# Shaping a nanobody against a histidine kinase domain

The target came from a histidine kinase domain-containing protein of Nitrosopumilales: MPTADVKISCDPIRMTLVFTNLLTNAIDAINGSGAISVKVKQTKNKIIIDFENSGPTIPQDIMEKIFDPLFTTKSNGTGLGLPTCKKIVRQHNGDISVKNNPTTFTIELPQ

The starting binder was a nanobody of 112 residues: EVQLVESGGGLVQAGGSLRLSCVASGITISNNLLAWYRQPPGNERDWVATIKKKYEVYADSVKGRFTVSRDNAKNTLYLQMNSLEPEDTATYYCWDHKAIIWGQGTLVTVSS

The two are predicted to dock like this:
Amino acid sequence: MPTADVKISCDPIRMTLVFTNLLTNAIDAINGSGAISVKVKQTKNKIIIDFENSGPTIPQDIMEKIFDPLFTTKSNGTGLGLPTCKKIVRQHNGDISVKNNPTTFTIELPQ
Amino acid sequence: EVQLVESGGGLVQAGGSLRLSCVASGITISNNLLAWYRQPPGNERDWVATIKKKYEVYADSVKGRFTVSRDNAKNTLYLQMNSLEPEDTATYYCWDHKAIIWGQGTLVTVSS
Repeated sequence: MPTADVKISCDPIRMTLVFTNLLTNAIDAINGSGAISVKVKQTKNKIIIDFENSGPTIPQDIMEKIFDPLFTTKSNGTGLGLPTCKKIVRQHNGDISVKNNPTTFTIELPQ
Repeated sequence: EVQLVESGGGLVQAGGSLRLSCVASGITISNNLLAWYRQPPGNERDWVATIKKKYEVYADSVKGRFTVSRDNAKNTLYLQMNSLEPEDTATYYCWDHKAIIWGQGTLVTVSS
């Protein structure tokens, strides 16, 4: 996609990969039982996307490490890991974060 | 060559229904994460729905009105769109996450 989408300096293919990778993680986390919610909020300056699932919480001791490339080398079958997702989001001047209760991955992108 | 070809778009009155198809060739779509996106005129592509295995996830704006499904024997992804609103006007694209590929799109116009 050319840069005619001028409000966000983004690579649509790479951002679509991030979005669908987080969806895959949510689907896999509920493992045949549970709920998934995807919420998109758009403010004047930001797009915020929450990927919520009712699956297991992320252990607190790895919460800050799950985006670190030194602590994960595994792909979950799609060729992308969470560190690669963070790299792509950061390349678009955004941020990715995670919280528990419920388990939620959040992407923030400037608009 | 790997291709996704969308069809089934057209002009429809508000409150009407359409069913879109996306036929895949050169790949087998069974068990892939497949999605529908839409691009309203002059806007970014927005996510509509995703299917993987037996799970379906929908954007809030279409929940309860749209249903995503697939027929593995026909290598085809579907989007059933009911209770259409003028805000649903867009070019609709299918996406295969494994192949990292878009279709060419099919235009849906909903008139009031």

The site lay mainly along a target helix, from Ile13 to Ile30, with Ile36, Val38 and Lys39 on a neighbouring strand. Residues are numbered sequentially along each chain, without an antibody numbering scheme. Every structure and every effect on binding described here came from computer prediction, and none was measured.

## 1. Leu33Met

We begin in the binder's CDR1, where Leu33 rested against the target's Thr20 and Thr24. With methionine there, the design was less likely to bind, by the model. It had no reliable pose, so we can only guess that the longer side chain fitted poorly against the helix.

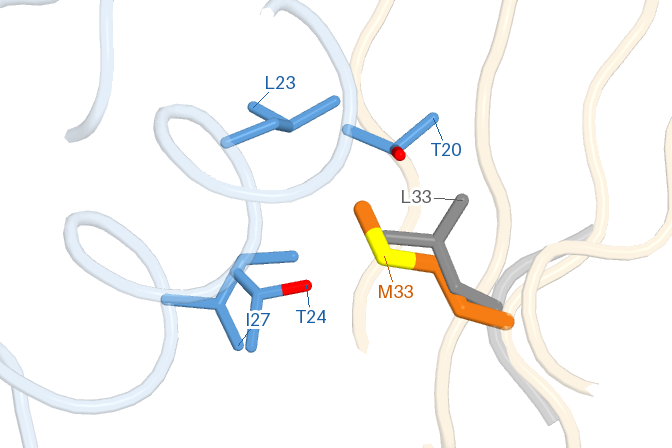
Leu33Met near target Thr20, Leu23, Thr24 and Ile27, with the old side chain gray, the new one orange and target residues blue. These views use one predicted model apiece and draw its polar contacts as dashes; the description keeps to bonds found in a majority of the models.

## 2. Lys52Leu

Back on the starting design, Lys52 in CDR2 lay against target Ile27 and formed a salt bridge with Asp28. The model judged leucine here less likely to bind and could not place the binder with confidence. Leucine may have given up the charge pairing without adding enough contact in return.

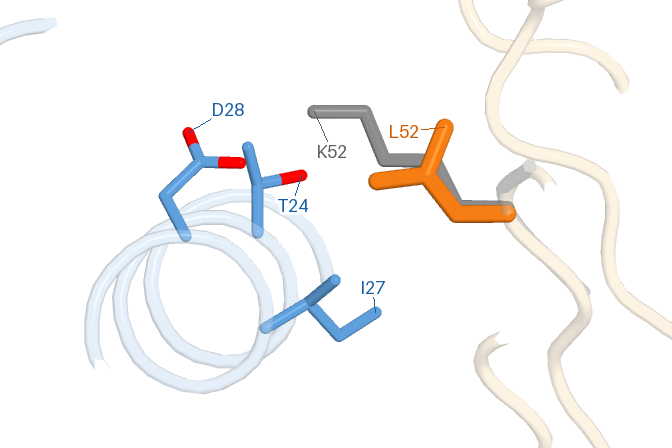
Lys52Leu, laid onto the earlier design's pose, with target Thr24, Ile27 and Asp28.

## 3. Val57Met

Further along CDR2, Val57 touched the target's Ile36. Changing it to methionine lowered the predicted likelihood of binding. No dependable pose emerged, though a long, flexible chain may have suited this spot less than compact valine did.

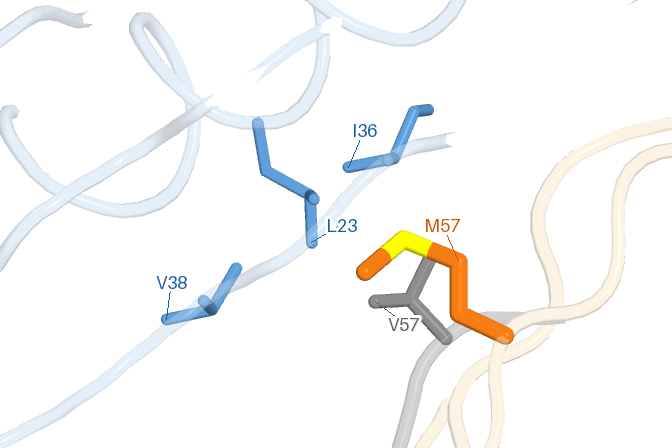
Val57Met beside target Leu23, Ile36 and Val38.

## 4. Leu33Asn and Val57Asp

This step made two greasy binder residues polar: Leu33, against target Thr20 and Thr24, and Val57, against Ile36. The pair was less likely to bind, by the model, and its placement was uncertain. A charge beside isoleucine is usually costly, but neither mutation could be blamed alone.

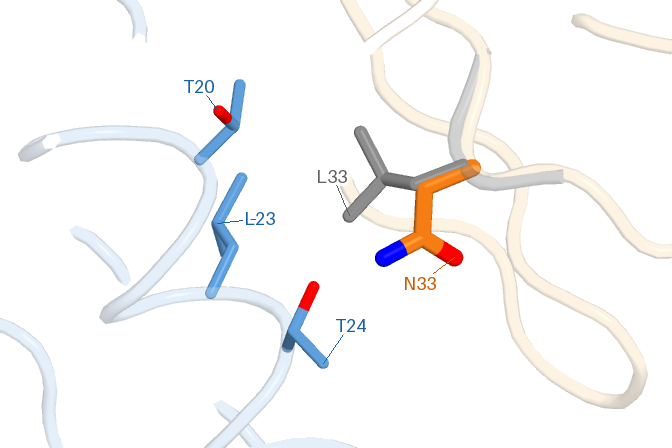
Leu33Asn, laid onto the earlier design's pose, with target Thr20, Leu23 and Thr24.

## 5. Leu33Ala

Next, the binder's Leu33, still lying on target Thr20 and Thr24, was trimmed to alanine. The model found this version more likely to bind, and it became the best design so far.

Alanine only grazed the two threonines. Elsewhere, binder Val57 reached target Leu23 and Ile27, and binder Arg38 formed a salt bridge with Asp5, while binder His97 lost its hydrogen bond to Thr20. Removing bulk perhaps let the nanobody settle more comfortably onto the helix.

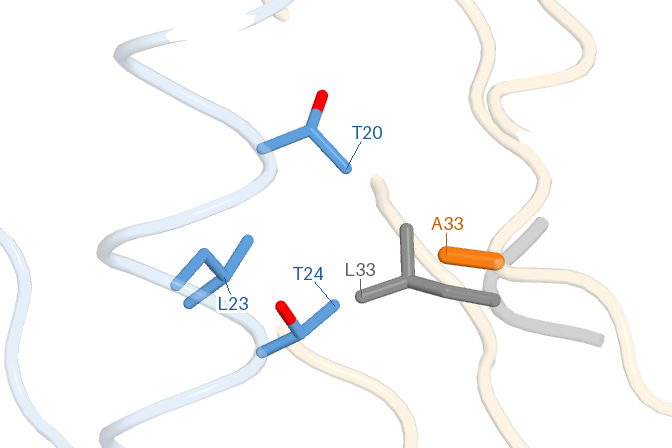
Leu33Ala facing target Thr20, Leu23 and Thr24.

## 6. Lys52Tyr

With Ala33 in place, binder Lys52 touched target Thr24 and still paired with Asp28. Tyrosine in its place was far more likely to bind, by the model, and was carried forward.

The ring lay across target Thr24, Ile27 and Asp28, and the tyrosine hydrogen-bonded to Asp28. Its broad face probably covered the helix better than lysine had. The gain came even though binder Tyr37, Arg38 and Glu44 lost their respective contacts with target Ile8, Asp5 and Ser9.

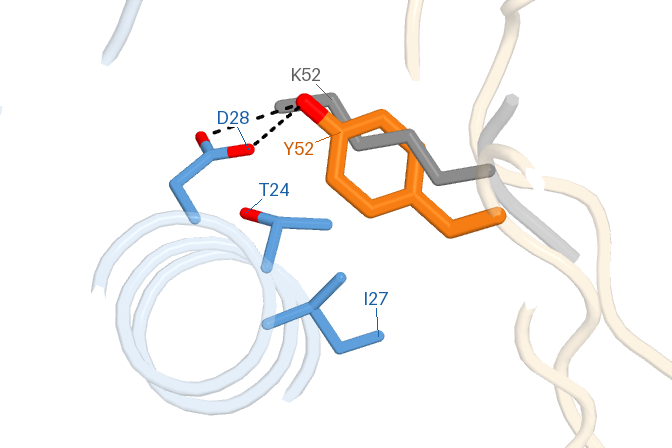
Lys52Tyr alongside target Thr24, Ile27 and Asp28.

## 7. Thr50Ile

Thr50, in the binder's CDR2, sat against target Leu23. Isoleucine here made binding less likely in the model, so threonine stayed.

Ile50 still touched Leu23, but binder Val57 no longer did. Binder Tyr37 gained a hydrogen bond to target Thr20, Trp95 packed against that same residue, and His97 against Asn21. The larger side chain may have nudged its neighbours, although the contacts did not clearly explain the loss.

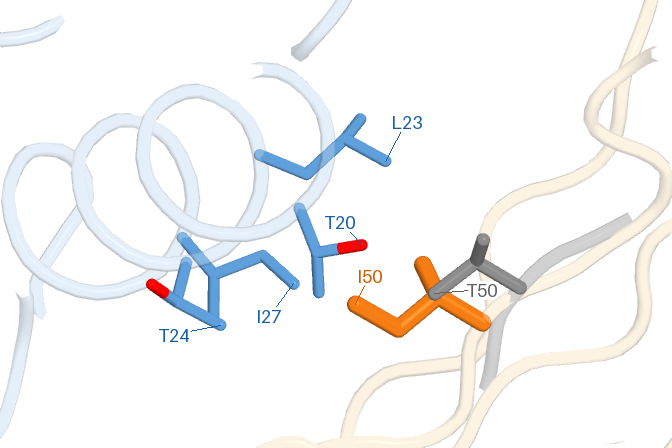
Thr50Ile near target Thr20, Leu23, Thr24 and Ile27.

## 8. Ala33Glu and His97Asn

Binder Ala33 just brushed target Thr20 and Thr24, while His97 in CDR3 lay on Leu17 and Thr20 and now hydrogen-bonded to Asn21. With glutamate and asparagine respectively, the design was far less likely to bind, by the model, and was not kept. It had no trustworthy pose. Glutamate might have crowded the helix, or asparagine fallen short of it; this step could not separate the two.

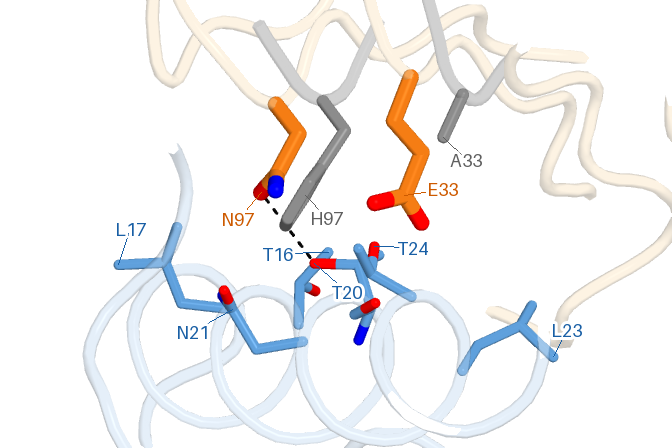
Ala33Glu and His97Asn with target Thr16, Leu17, Thr20, Asn21, Leu23 and Thr24.

## 9. Tyr52Arg

Binder Tyr52 covered target Thr24, Ile27 and Asp28, with a hydrogen bond to the last. When arginine replaced it, the modelled likelihood of binding fell sharply, and the pose became uncertain. Arginine could in principle pair with Asp28, so positive charge was apparently a poor substitute for the ring.

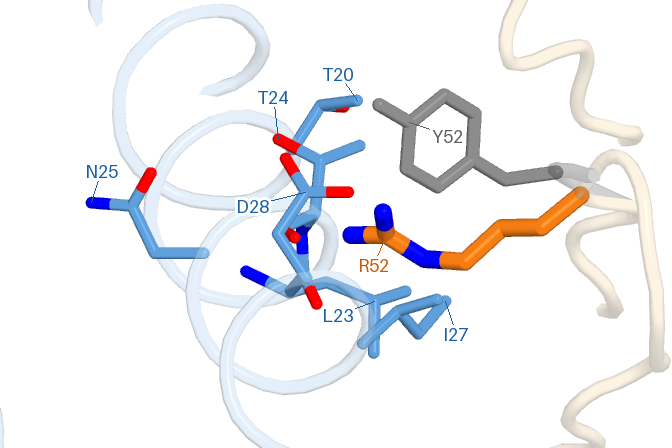
Tyr52Arg, laid onto the earlier design's pose, with target residues including Thr24, Ile27 and Asp28.

## 10. Tyr55Gln and His97Gln

In CDR2, Tyr55 touched target Ile27, Ile30 and Gly32 and hydrogen-bonded to the backbone of Gly32 and Ser33. In CDR3, His97 lay on target Leu17 and Thr20 and bonded to Asn21. Both became glutamine. By the model, the result was more likely to bind, and it took over as the best design so far.

Gln55 kept only the contacts with Ile27 and Ile30. Gln97 still lay on Leu17 and Thr20, and now hydrogen-bonded to Thr20 and the Leu17 backbone. Its flexible amide may have suited those partners, but the credit belonged to the pair of mutations. Meanwhile, binder Tyr52 lost both its bond and its packing with Asp28, suggesting that neither was essential.

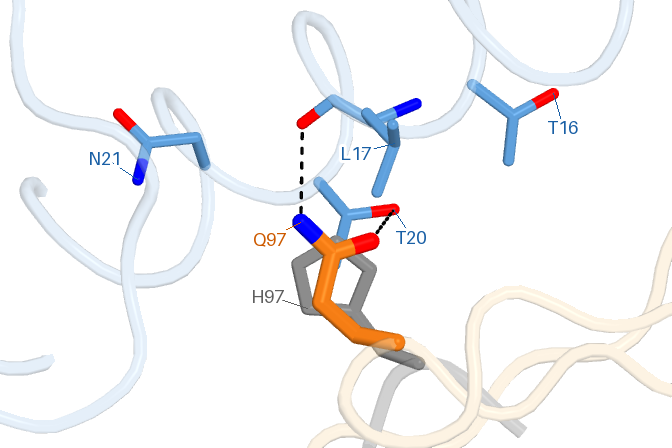
His97Gln among target Thr16, Leu17, Thr20 and Asn21.

## 11. Ala33Gln and Tyr52Phe

Here glutamine replaced binder Ala33, which skimmed target Thr20 and Thr24, and phenylalanine replaced Tyr52, which rested on Thr24 and Ile27. The model rated the combination far less likely to bind and offered no firm pose. Renewed bulk at 33 was a plausible cause, so the value of the tyrosine's hydroxyl remained an open question.

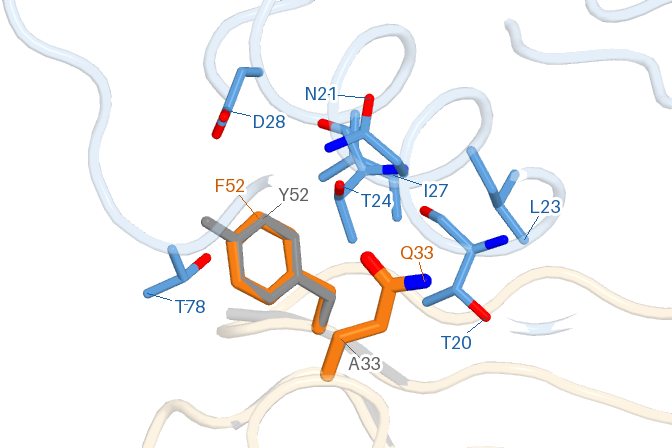
Ala33Gln and Tyr52Phe, laid onto the earlier design's pose, with target residues including Thr20, Thr24, Ile27 and Asp28.

## 12. Ala33Gly

Returning to the best design so far, this step removed the methyl group of binder Ala33, with its faint touch on target Thr20 and Thr24. Binding became far less likely, by the model.

Glycine made no lasting contact. Binder Gln97 lost both hydrogen bonds and its packing on target Leu17, although Trp95 gained a bond to Thr20. The methyl may have filled a small space, or glycine may have loosened the loop.

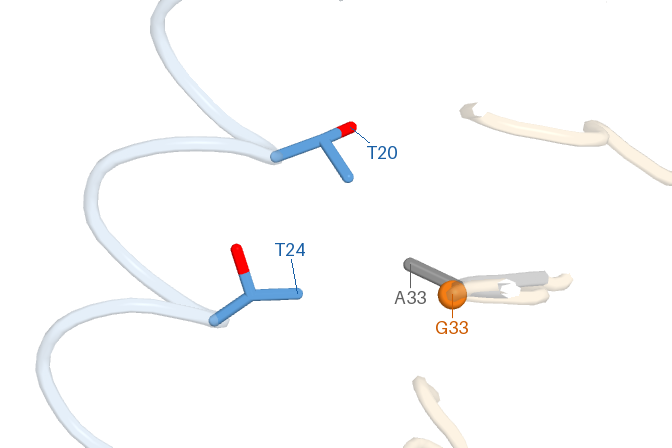
Ala33Gly opposite target Thr20 and Thr24.

## 13. Tyr52Asn

The binder's Tyr52, lying on target Thr24 and Ile27, was next changed to asparagine. That left the design far less likely to bind in the model, with no convincing pose. A short amide presumably could not cover the surface that the ring had.

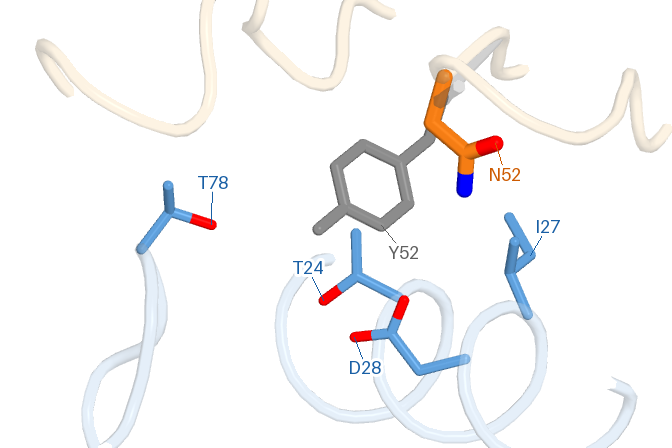
Tyr52Asn, laid onto the earlier design's pose, with target Thr24, Ile27, Asp28 and Thr78.

## 14. Gln55Thr

Binder Gln55 rested on target Ile27 and Ile30. With threonine, the design was about as likely to bind, by the model, and glutamine was retained. Thr55 touched Ile27 alone, which suggested that the Ile30 contact added little.

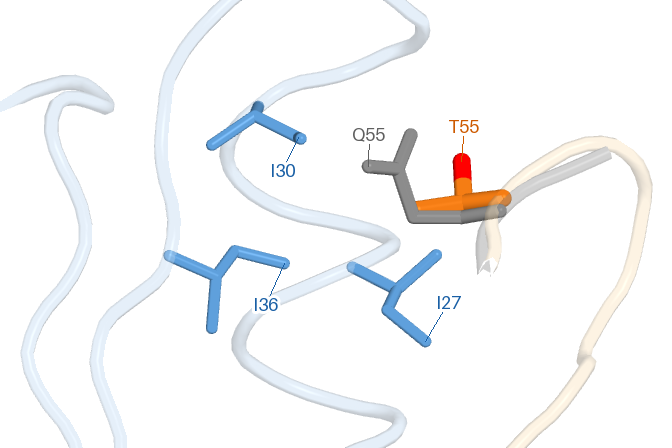
Gln55Thr near target Ile27, Ile30 and Ile36.

## 15. Val57Ala

By now, binder Val57 nestled among target Leu23, Ile27 and Ile36. Shortening it to alanine gave a design the model considered less likely to bind, so valine remained.

Ala57 reached only Leu23. Binder Tyr52 regained its packing and hydrogen bond with Asp28, but that did not compensate. Since methionine had also fared worse, this hydrophobic patch seemed to prefer something of valine's size.

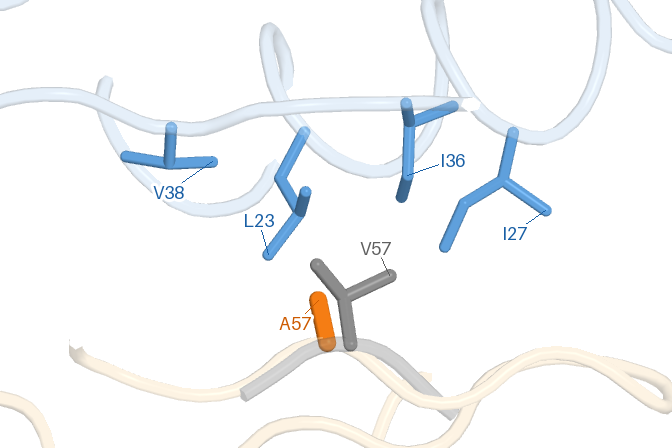
Val57Ala with target Leu23, Ile27, Ile36 and Val38.

## 16. Tyr52Ile

Isoleucine then replaced binder Tyr52 against target Thr24 and Ile27. This variant was far less likely to bind, by the model, and was set aside. It touched the same two residues, so the contacts alone did not explain the drop. A flat ring may simply have matched the surface better than a branched chain.

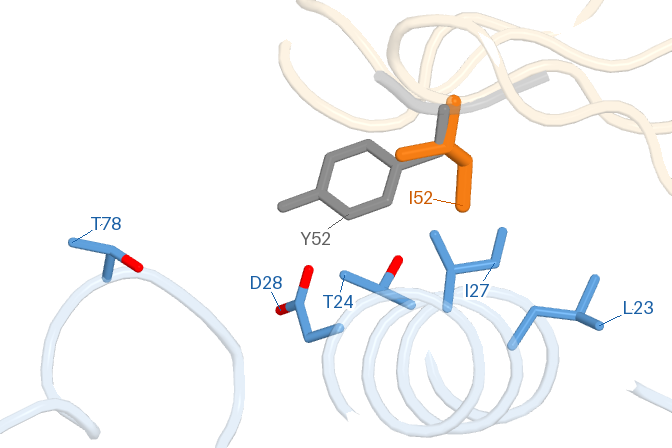
Tyr52Ile with target Leu23, Thr24, Ile27, Asp28 and Thr78.

## The resulting design

The best design overall came from step 10 and carried Leu33Ala, Lys52Tyr, Tyr55Gln and His97Gln: EVQLVESGGGLVQAGGSLRLSCVASGITISNNALAWYRQPPGNERDWVATIYKKQEVYADSVKGRFTVSRDNAKNTLYLQMNSLEPEDTATYYCWDQKAIIWGQGTLVTVSS

By the model, it was far more likely to bind than the starting nanobody, and its interface was predicted with confidence.

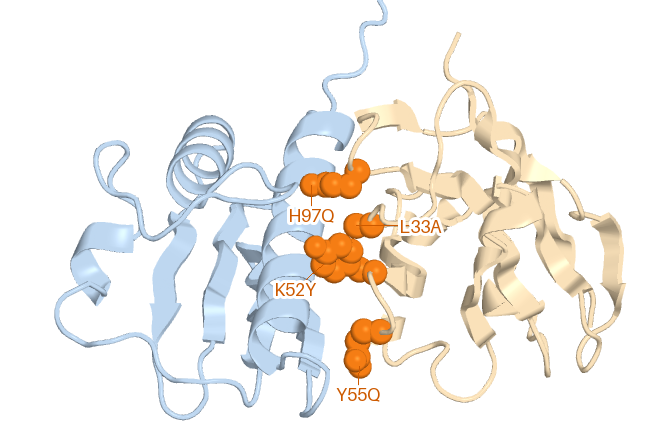
The whole final complex, with the target pale blue, the binder pale orange and side chains that differ from the start as orange spheres.

## What this target wants from a binder

The predictions favored broad, largely hydrophobic coverage of the helix. At one end, binder Tyr37, Trp95, Ile100 and Trp102 together covered target Ile13, Thr16 and Leu17, while Trp47 lay on Phe19, Leu23 and Val38. Binder Lys53 and Asp60 formed salt bridges with target Asp28 and Lys39. None of these binder residues was varied, so their individual importance went untested.

Among the binder positions explored, the predictions favored tyrosine at 52 over target Thr24 and Ile27, alanine at 33 facing Thr20 and Thr24, and valine at 57 among Leu23, Ile27 and Ile36. Threonine was preferred to isoleucine at 50. Glutamine at 97 supplied hydrogen bonds to the helix, though it was only tested alongside Gln55, and position 55 accepted glutamine or threonine about equally.

The changes to avoid, by the model, were glycine or bulky residues at 33, non-aromatic residues at 52, and either shrinking or lengthening the side chain at 57. Close fit appeared to matter more than any single salt bridge or hydrogen bond.